# Fitting an antibody to a PepSY domain protein

The target is a PepSY domain-containing protein from the bacterial family Paracoccaceae. Its binding site combines one face of a helix, the loop leading into it, and a strand and loop near the C-terminus, a surface that mixes charged and hydrophobic side chains.

Target sequence: MKLRYIFPVALALSAGPALAERTPPAQALPLSEIVAGLEDRYDIHFIDEIEWDDDGYWEVELFTRDGAKVEIKVDPVTGKLHH

The binder is an antibody Fv, the paired variable domains of a heavy and a light chain.

Starting design: VH: QVQLVQSGAEVKKPGASVKVSCKASGYTFTYRDIHWVRQAPGQGLEWMGYIVPRNGLTKYNEKFKGKATMTSDTSASTAYMELSSLRSDDTAVYYCARDTPLIFDLDYWGQGTTVTVSS VL: DIVMTQSPSTLSASVGDRVTITCKASQSISKYLAWYQQKPGKAPKLLISDASSLQSGVPSRFSGSGSGTEFTLTISSLQPDDFATYFCQQYYTDSLTFGQGTKLEIK

The two are predicted to dock like this:
């Protein structure tokens, strides 16, 4: 499992909302709760990647025990799938 | 055995408010959202919104913004919905229901709370 | 909002009949659709998630199919216990919507 947290490299002149999208919001669920939801829904063999996406979602890549690859985005605040 | 147990029936006059409770048991309360769904007499199901118990975040159906206020008390494993400025067309059965991880299907429902608004 | 339209509004059938109820979405919702059964005076009961996945304890005569904008609930051999109103519900977005319901009456 790889976890990546990318901080912005350059400071923009406008702070606030743009910078908030580069890190999870303060009201985000603990990542452990999001992983528990994944384990509840999928028969996980392993999680290959959980990555913070610049769009403001967790990007998850996992493989099920029957060999299926699952690529999804998860809302950090609700723990729900994003389409 | 998952259970959602709602408070009892209420009879109210127009202009009053009512607060319905929904006590959860048999699962970790903070791992599932609580939705509220209303059903007016002889009518279908109407989604009102949800609350995320872990962080208190709410999403309302626009129709019920300003009418409904959803809260929760994680230490009591209880969700609440308050209806304000009641009118006769607020007469309905109000259900709480929990969703499932990652998706919004509603796998367990409370028994419903009948709210009757009459003069 | 995503509008969910069910047909028929009322369906009369006999024990043993094959029954089909349809649900149309105003836009594609992929497979993110649930079916519920509601008997008079009772809370709705989840039957099917993800268009076709039967919930634990739901009789195998119930099945669901479809994706995109058109979905069906089928009861292969109607039983007396199946008299109820059936609702579809989309959860493609976090602004959930239900169909208007289909009342299934036993002849």

Residues are numbered sequentially along each chain. All structures and outcomes here are computed predictions, and none comes from an experiment.

In the starting design, the heavy-chain loop CDR-H3 lies between the target's helix, around G37 and R41, and its C-terminal loop, around K80 and L81. CDR-H1, CDR-H2 and the light chain add surrounding contacts. Each mutant is compared with the parent, meaning the best design so far.

## 1. Heavy-chain Y31F and R54P

Heavy-chain Y31, in CDR-H1, rests against target E33. Heavy-chain R54, in CDR-H2, forms a salt bridge with that glutamate and lies along target L29 and P30. With both replaced, predicted binding is weaker.

The mutant cannot be placed reliably on the target. Proline removes a charge and restricts the backbone, while phenylalanine removes a hydroxyl, but this pair alone cannot separate their effects.

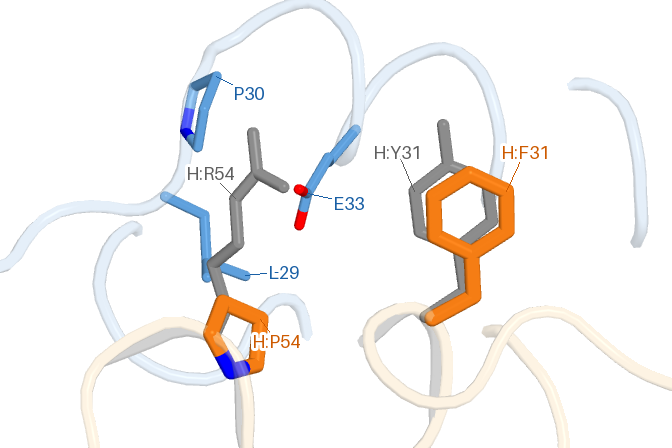
Heavy-chain R54P and Y31F are overlaid on the parent's pose, with old side chains in gray, new ones in orange, and target L29, P30 and E33 in blue. In every panel, a dashed line is a polar contact in that particular model; the text counts only contacts that most of the models share.

## 2. Heavy-chain Y50Q and P101H

Heavy-chain Y50, in CDR-H2, touches target T78, while heavy-chain P101, in CDR-H3, sits against the target helix at G37 and D40. Predicted affinity decreases.

No dependable structure emerges. Glutamine may miss the tyrosine ring's packing, or histidine may fit poorly where compact proline approaches the helix.

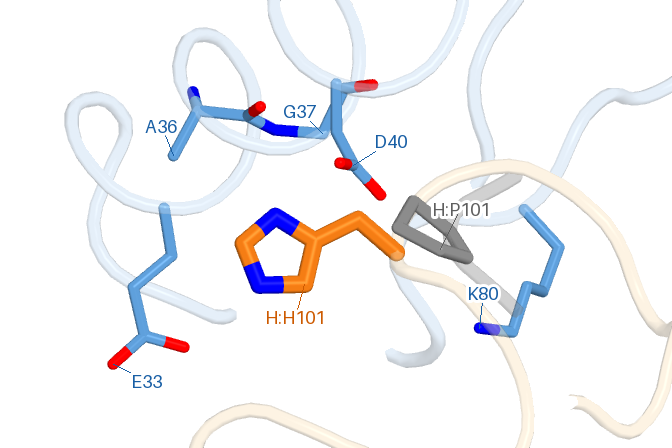
Heavy-chain P101H is shown with target E33, A36, G37, D40 and K80.

## 3. Heavy-chain T30S

Heavy-chain T30, in CDR-H1, only grazes target E33. Replacing it with serine leaves computed binding about the same, and the parent stays.

Serine makes the same glancing contact, so threonine's extra methyl group probably contributes little here.

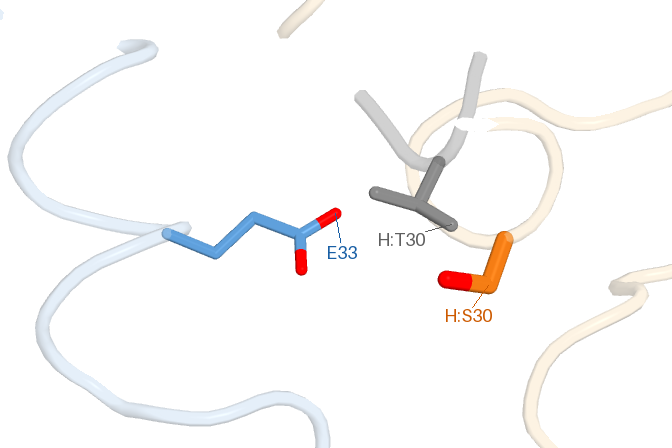
Heavy-chain T30S appears beside target E33.

## 4. Light-chain Y32S

Light-chain Y32, in CDR-L1, lies against target L81 and H83. With serine in its place, predicted affinity holds roughly steady.

The small side chain loses the packing and just brushes target H83. A visible contact, even from a large ring, can apparently add little.

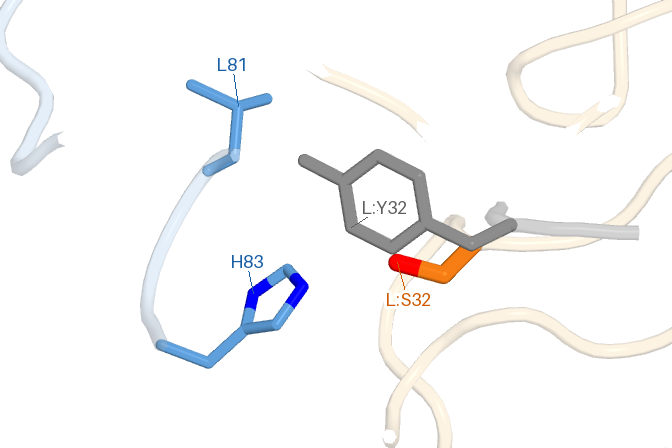
Light-chain Y32S is shown with target L81 and H83.

## 5. Heavy-chain Y50Q and light-chain Y32I

Two tyrosines change: heavy-chain Y50, which contacts target T78, and light-chain Y32, which contacts target L81 and H83. Computed binding goes down.

The pose is too uncertain to reveal new contacts. Suspicion falls on heavy-chain Y50Q, since it also appears in mutant 2 and light-chain position 32 tolerates serine. Still, neither replacement is isolated, and branched isoleucine could have its own cost.

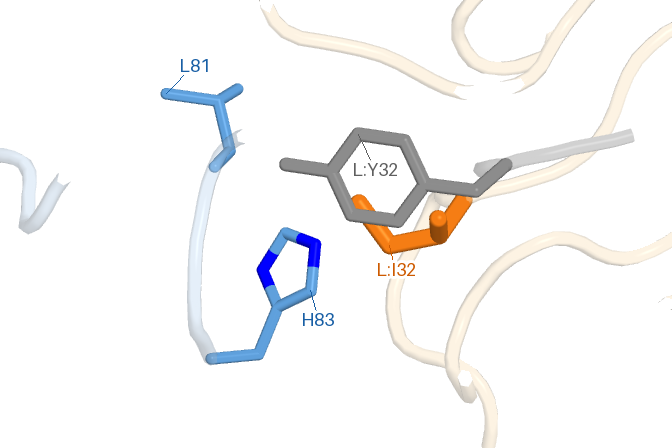
Light-chain Y32I is drawn with target L81 and H83.

## 6. Heavy-chain T100I

Heavy-chain T100, in CDR-H3, hydrogen bonds to target K80 through its own backbone. Predicted binding is essentially unchanged by isoleucine.

The bond remains. Because it uses backbone atoms that both residues share, it probably depends little on which of these side chains is present.

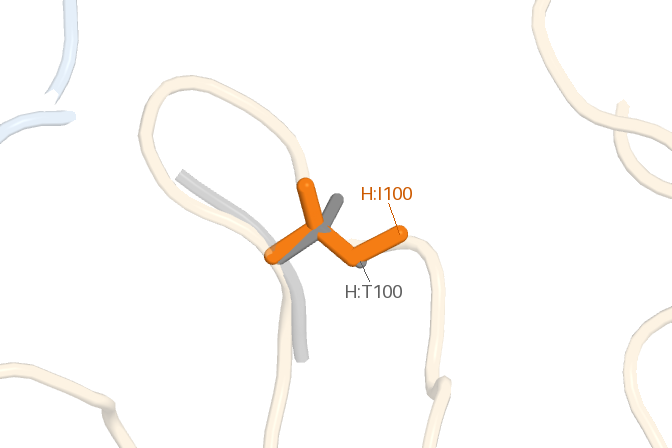
Heavy-chain T100I is shown with no target residue near enough to draw.

## 7. Heavy-chain R54H and D99S

Both original residues make salt bridges, heavy-chain R54 with target E33 and heavy-chain D99, in CDR-H3, with target K80. Predicted affinity falls.

There is no trustworthy pose to inspect. Histidine is shorter than arginine and usually neutral, and serine is uncharged, so lost reach or charge pairing at either position could be responsible.

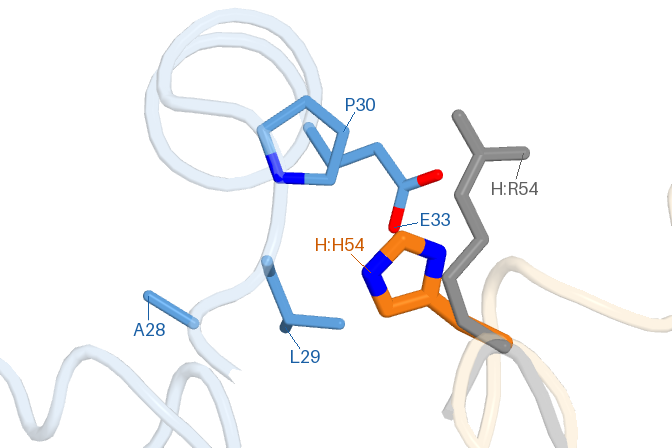
Heavy-chain R54H is overlaid on the parent's pose near target A28, L29, P30 and E33.

## 8. Heavy-chain Y31F

This time heavy-chain Y31, which rests on target E33, is replaced alone. Computed binding stays about level.

Phenylalanine only skims target E33, yet the hydroxyl seems dispensable. That points to heavy-chain R54P as the likelier cause of the loss in mutant 1.

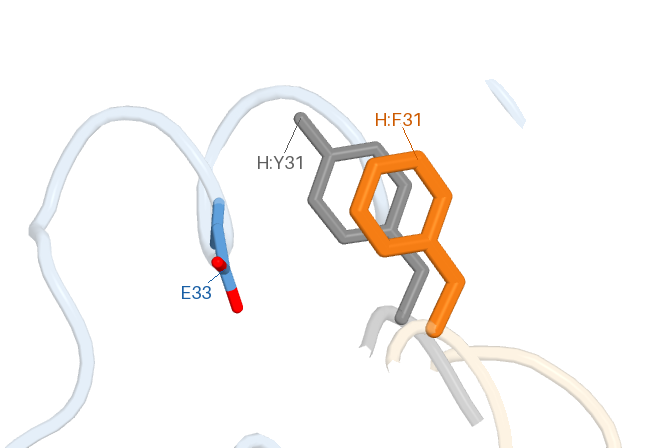
Heavy-chain Y31F appears next to target E33.

## 9. Heavy-chain D33E

Heavy-chain D33, in CDR-H1, scarcely reaches target T78 and K80. Lengthening it to glutamate makes no clear difference to predicted affinity, so the starting design remains the parent.

Glutamate packs against target T78 and forms a salt bridge with K80. Meanwhile, heavy-chain R54 gives up its bridge to target E33 and takes over from heavy-chain N55 in bonding to the backbone of target Q27. These changes may cancel, or the new bridge may only repay the cost of pulling charges out of water.

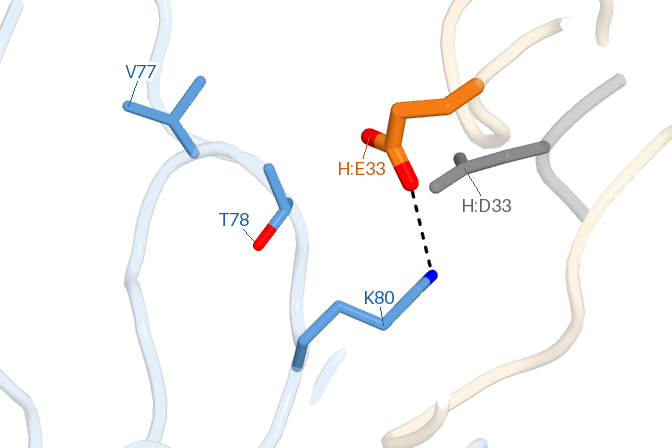
Heavy-chain D33E is shown with target V77, T78 and K80.

## 10. Heavy-chain I103L

Heavy-chain I103, in CDR-H3, leans on target R41, and its backbone hydrogen bonds to target K80. With leucine, predicted binding is far stronger, and this mutant becomes the parent.

Leucine keeps both contacts and also reaches target L81. Moving the branch one carbon farther from the backbone likely gives a better hydrophobic fit at the same size.

Elsewhere, heavy-chain Y31 gains contact with target L29. Heavy-chain R54 leaves target E33 to bond with the backbone of Q27 and A28, while heavy-chain N55 loses its bond to target Q27. A similar shift brings no gain in mutant 9, so it is unlikely to be the whole explanation.

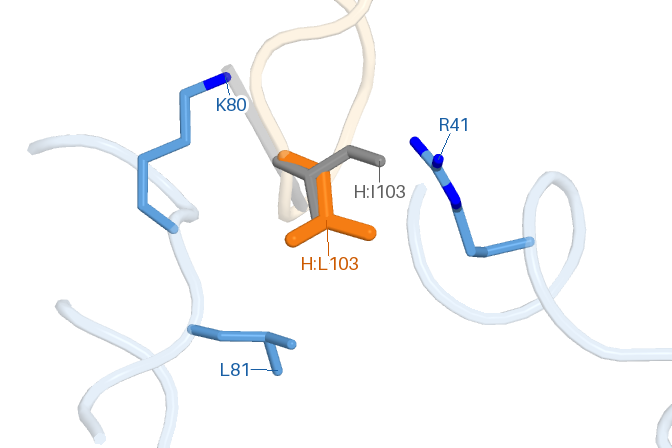
Heavy-chain I103L is drawn with target R41, K80 and L81.

## 11. Heavy-chain F104L

The ring of heavy-chain F104, in CDR-H3, lies against target K80. Predicted affinity decreases with leucine, and the replacement is dropped.

Leucine still touches the lysine, but a flat ring may cover its long side chain better. The contacts of heavy-chain Y31 with target L29, and of heavy-chain R54 with the target backbone, also disappear. New salt bridges from heavy-chain D33 to target K80 and heavy-chain R54 to target E33 evidently do not compensate.

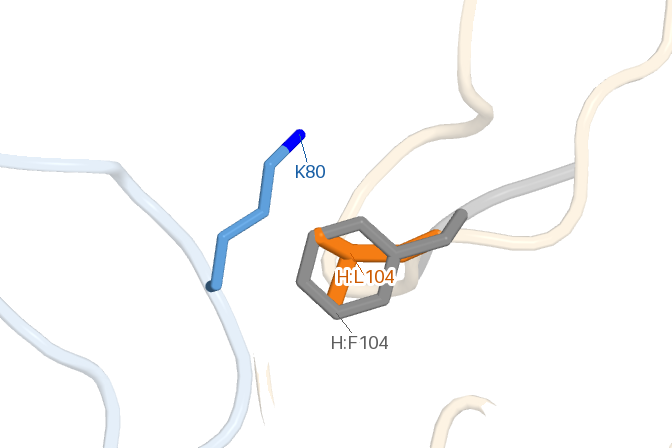
Heavy-chain F104L appears beside target K80.

## 12. Heavy-chain N55M

In the current parent, heavy-chain N55 of CDR-H2 touches target V77. Methionine leaves computed binding much as it is, and is not kept.

The longer side chain contacts both target Q27 and V77, while heavy-chain L102 loses contact with target Y42. Extra packing here seems to offer no net benefit.

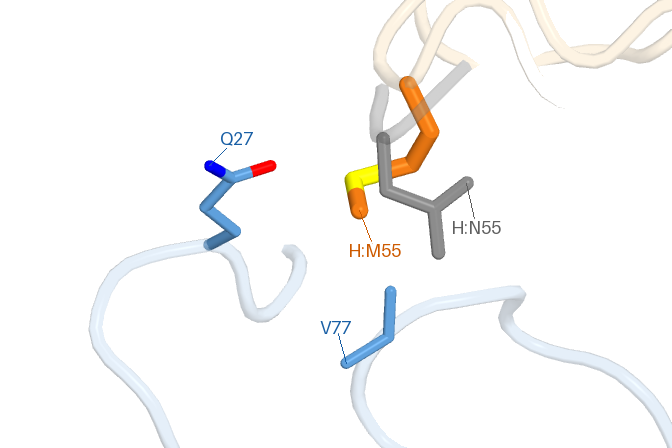
Heavy-chain N55M is shown with target Q27 and V77.

## 13. Heavy-chain R54S

Heavy-chain R54 now stretches along target Q27, A28 and L29, hydrogen bonding to the backbone of the first two. On replacement with serine, predicted affinity falls sharply.

Serine makes only a faint contact with target L29. Heavy-chain Y31 also loses that leucine, and heavy-chain L102 loses a backbone bond to target G79. Arginine's reach and hydrogen bond donors probably anchor this side of the interface, consistent with the losses in the mutants carrying proline or histidine here.

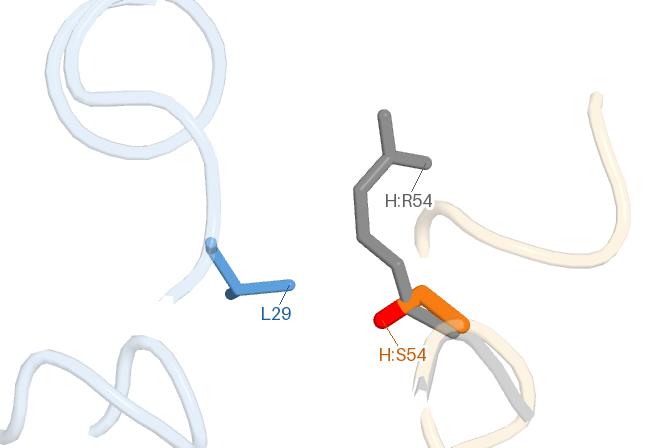
Heavy-chain R54S is shown near target L29, with the parent overlaid on the mutant's pose.

## 14. Heavy-chain N55A and F104Y

Heavy-chain N55 contacts target V77, and heavy-chain F104 contacts target K80. With both replaced, computed binding goes up, and the pair joins heavy-chain I103L in the new parent.

Alanine only brushes target Q27 and V77, while tyrosine keeps a ring against target K80. These contacts do not explain the gain, and neither replacement can be credited alone.

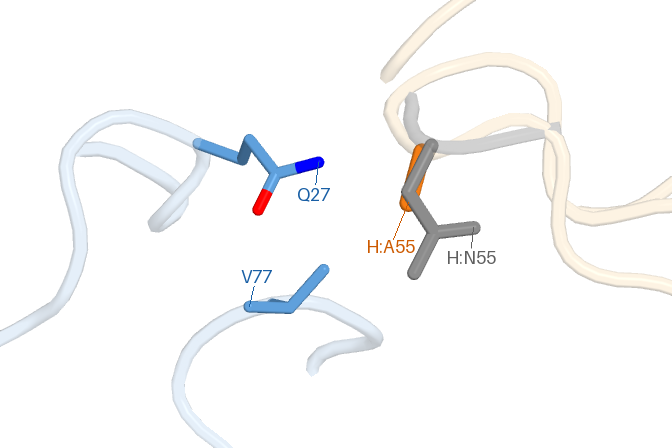
Heavy-chain N55A is drawn with target Q27 and V77.

## 15. Heavy-chain D33F

Heavy-chain D33 makes only marginal contact with target K80 in this parent. Predicted affinity rises with phenylalanine, and the replacement is kept.

The ring packs against both target T78 and K80. Since glutamate's salt bridge brings no gain in an earlier parent, covering the nonpolar parts of these residues seems more useful here than matching the lysine's charge.

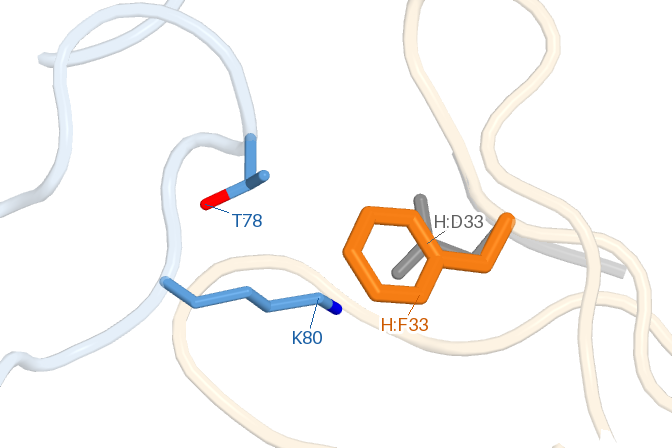
Heavy-chain D33F is shown with target T78 and K80.

## What the predictions favor

The best design is mutant 15, carrying heavy-chain D33F, N55A, I103L and F104Y. Its predicted binding is far stronger than the starting design's, and its interface is modelled with confidence.

Final design: VH: QVQLVQSGAEVKKPGASVKVSCKASGYTFTYRFIHWVRQAPGQGLEWMGYIVPRAGLTKYNEKFKGKATMTSDTSASTAYMELSSLRSDDTAVYYCARDTPLLYDLDYWGQGTTVTVSS VL: DIVMTQSPSTLSASVGDRVTITCKASQSISKYLAWYQQKPGKAPKLLISDASSLQSGVPSRFSGSGSGTEFTLTISSLQPDDFATYFCQQYYTDSLTFGQGTKLEIK

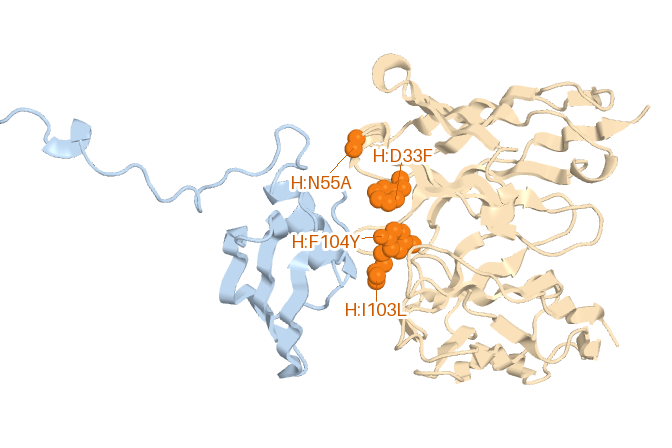
The whole final complex shows the target in pale blue, the binder in pale orange, and side chains that differ from the start as orange spheres.

The predictions favor a hydrophobic center on CDR-H3. Heavy-chain L102 nestles among target L38, R41, Y42, V74 and L81, pairing its backbone with those of target G79 and L81. Next to it, at heavy-chain position 103, leucine is strongly preferred to isoleucine and covers target R41 and L81.

Around that center, the target's positive residues get both acidic partners and packing. Target R41 pairs with heavy-chain D105 and light-chain D50. Target K80 pairs with heavy-chain D99 and is best served by aromatic rings at heavy-chain positions 33 and 104. At heavy-chain position 54, the predictions favor arginine, which reaches the backbone of target Q27 and A28.

Heavy-chain positions 30, 31, 55 and 100 tolerate the single replacements tried, as does light-chain position 32 with serine. The clearest things to avoid are shortening heavy-chain R54 and removing the ring at heavy-chain position 104. Heavy-chain Y50, D99 and P101 are also safer left alone, although the evidence against changing them comes only from double mutants.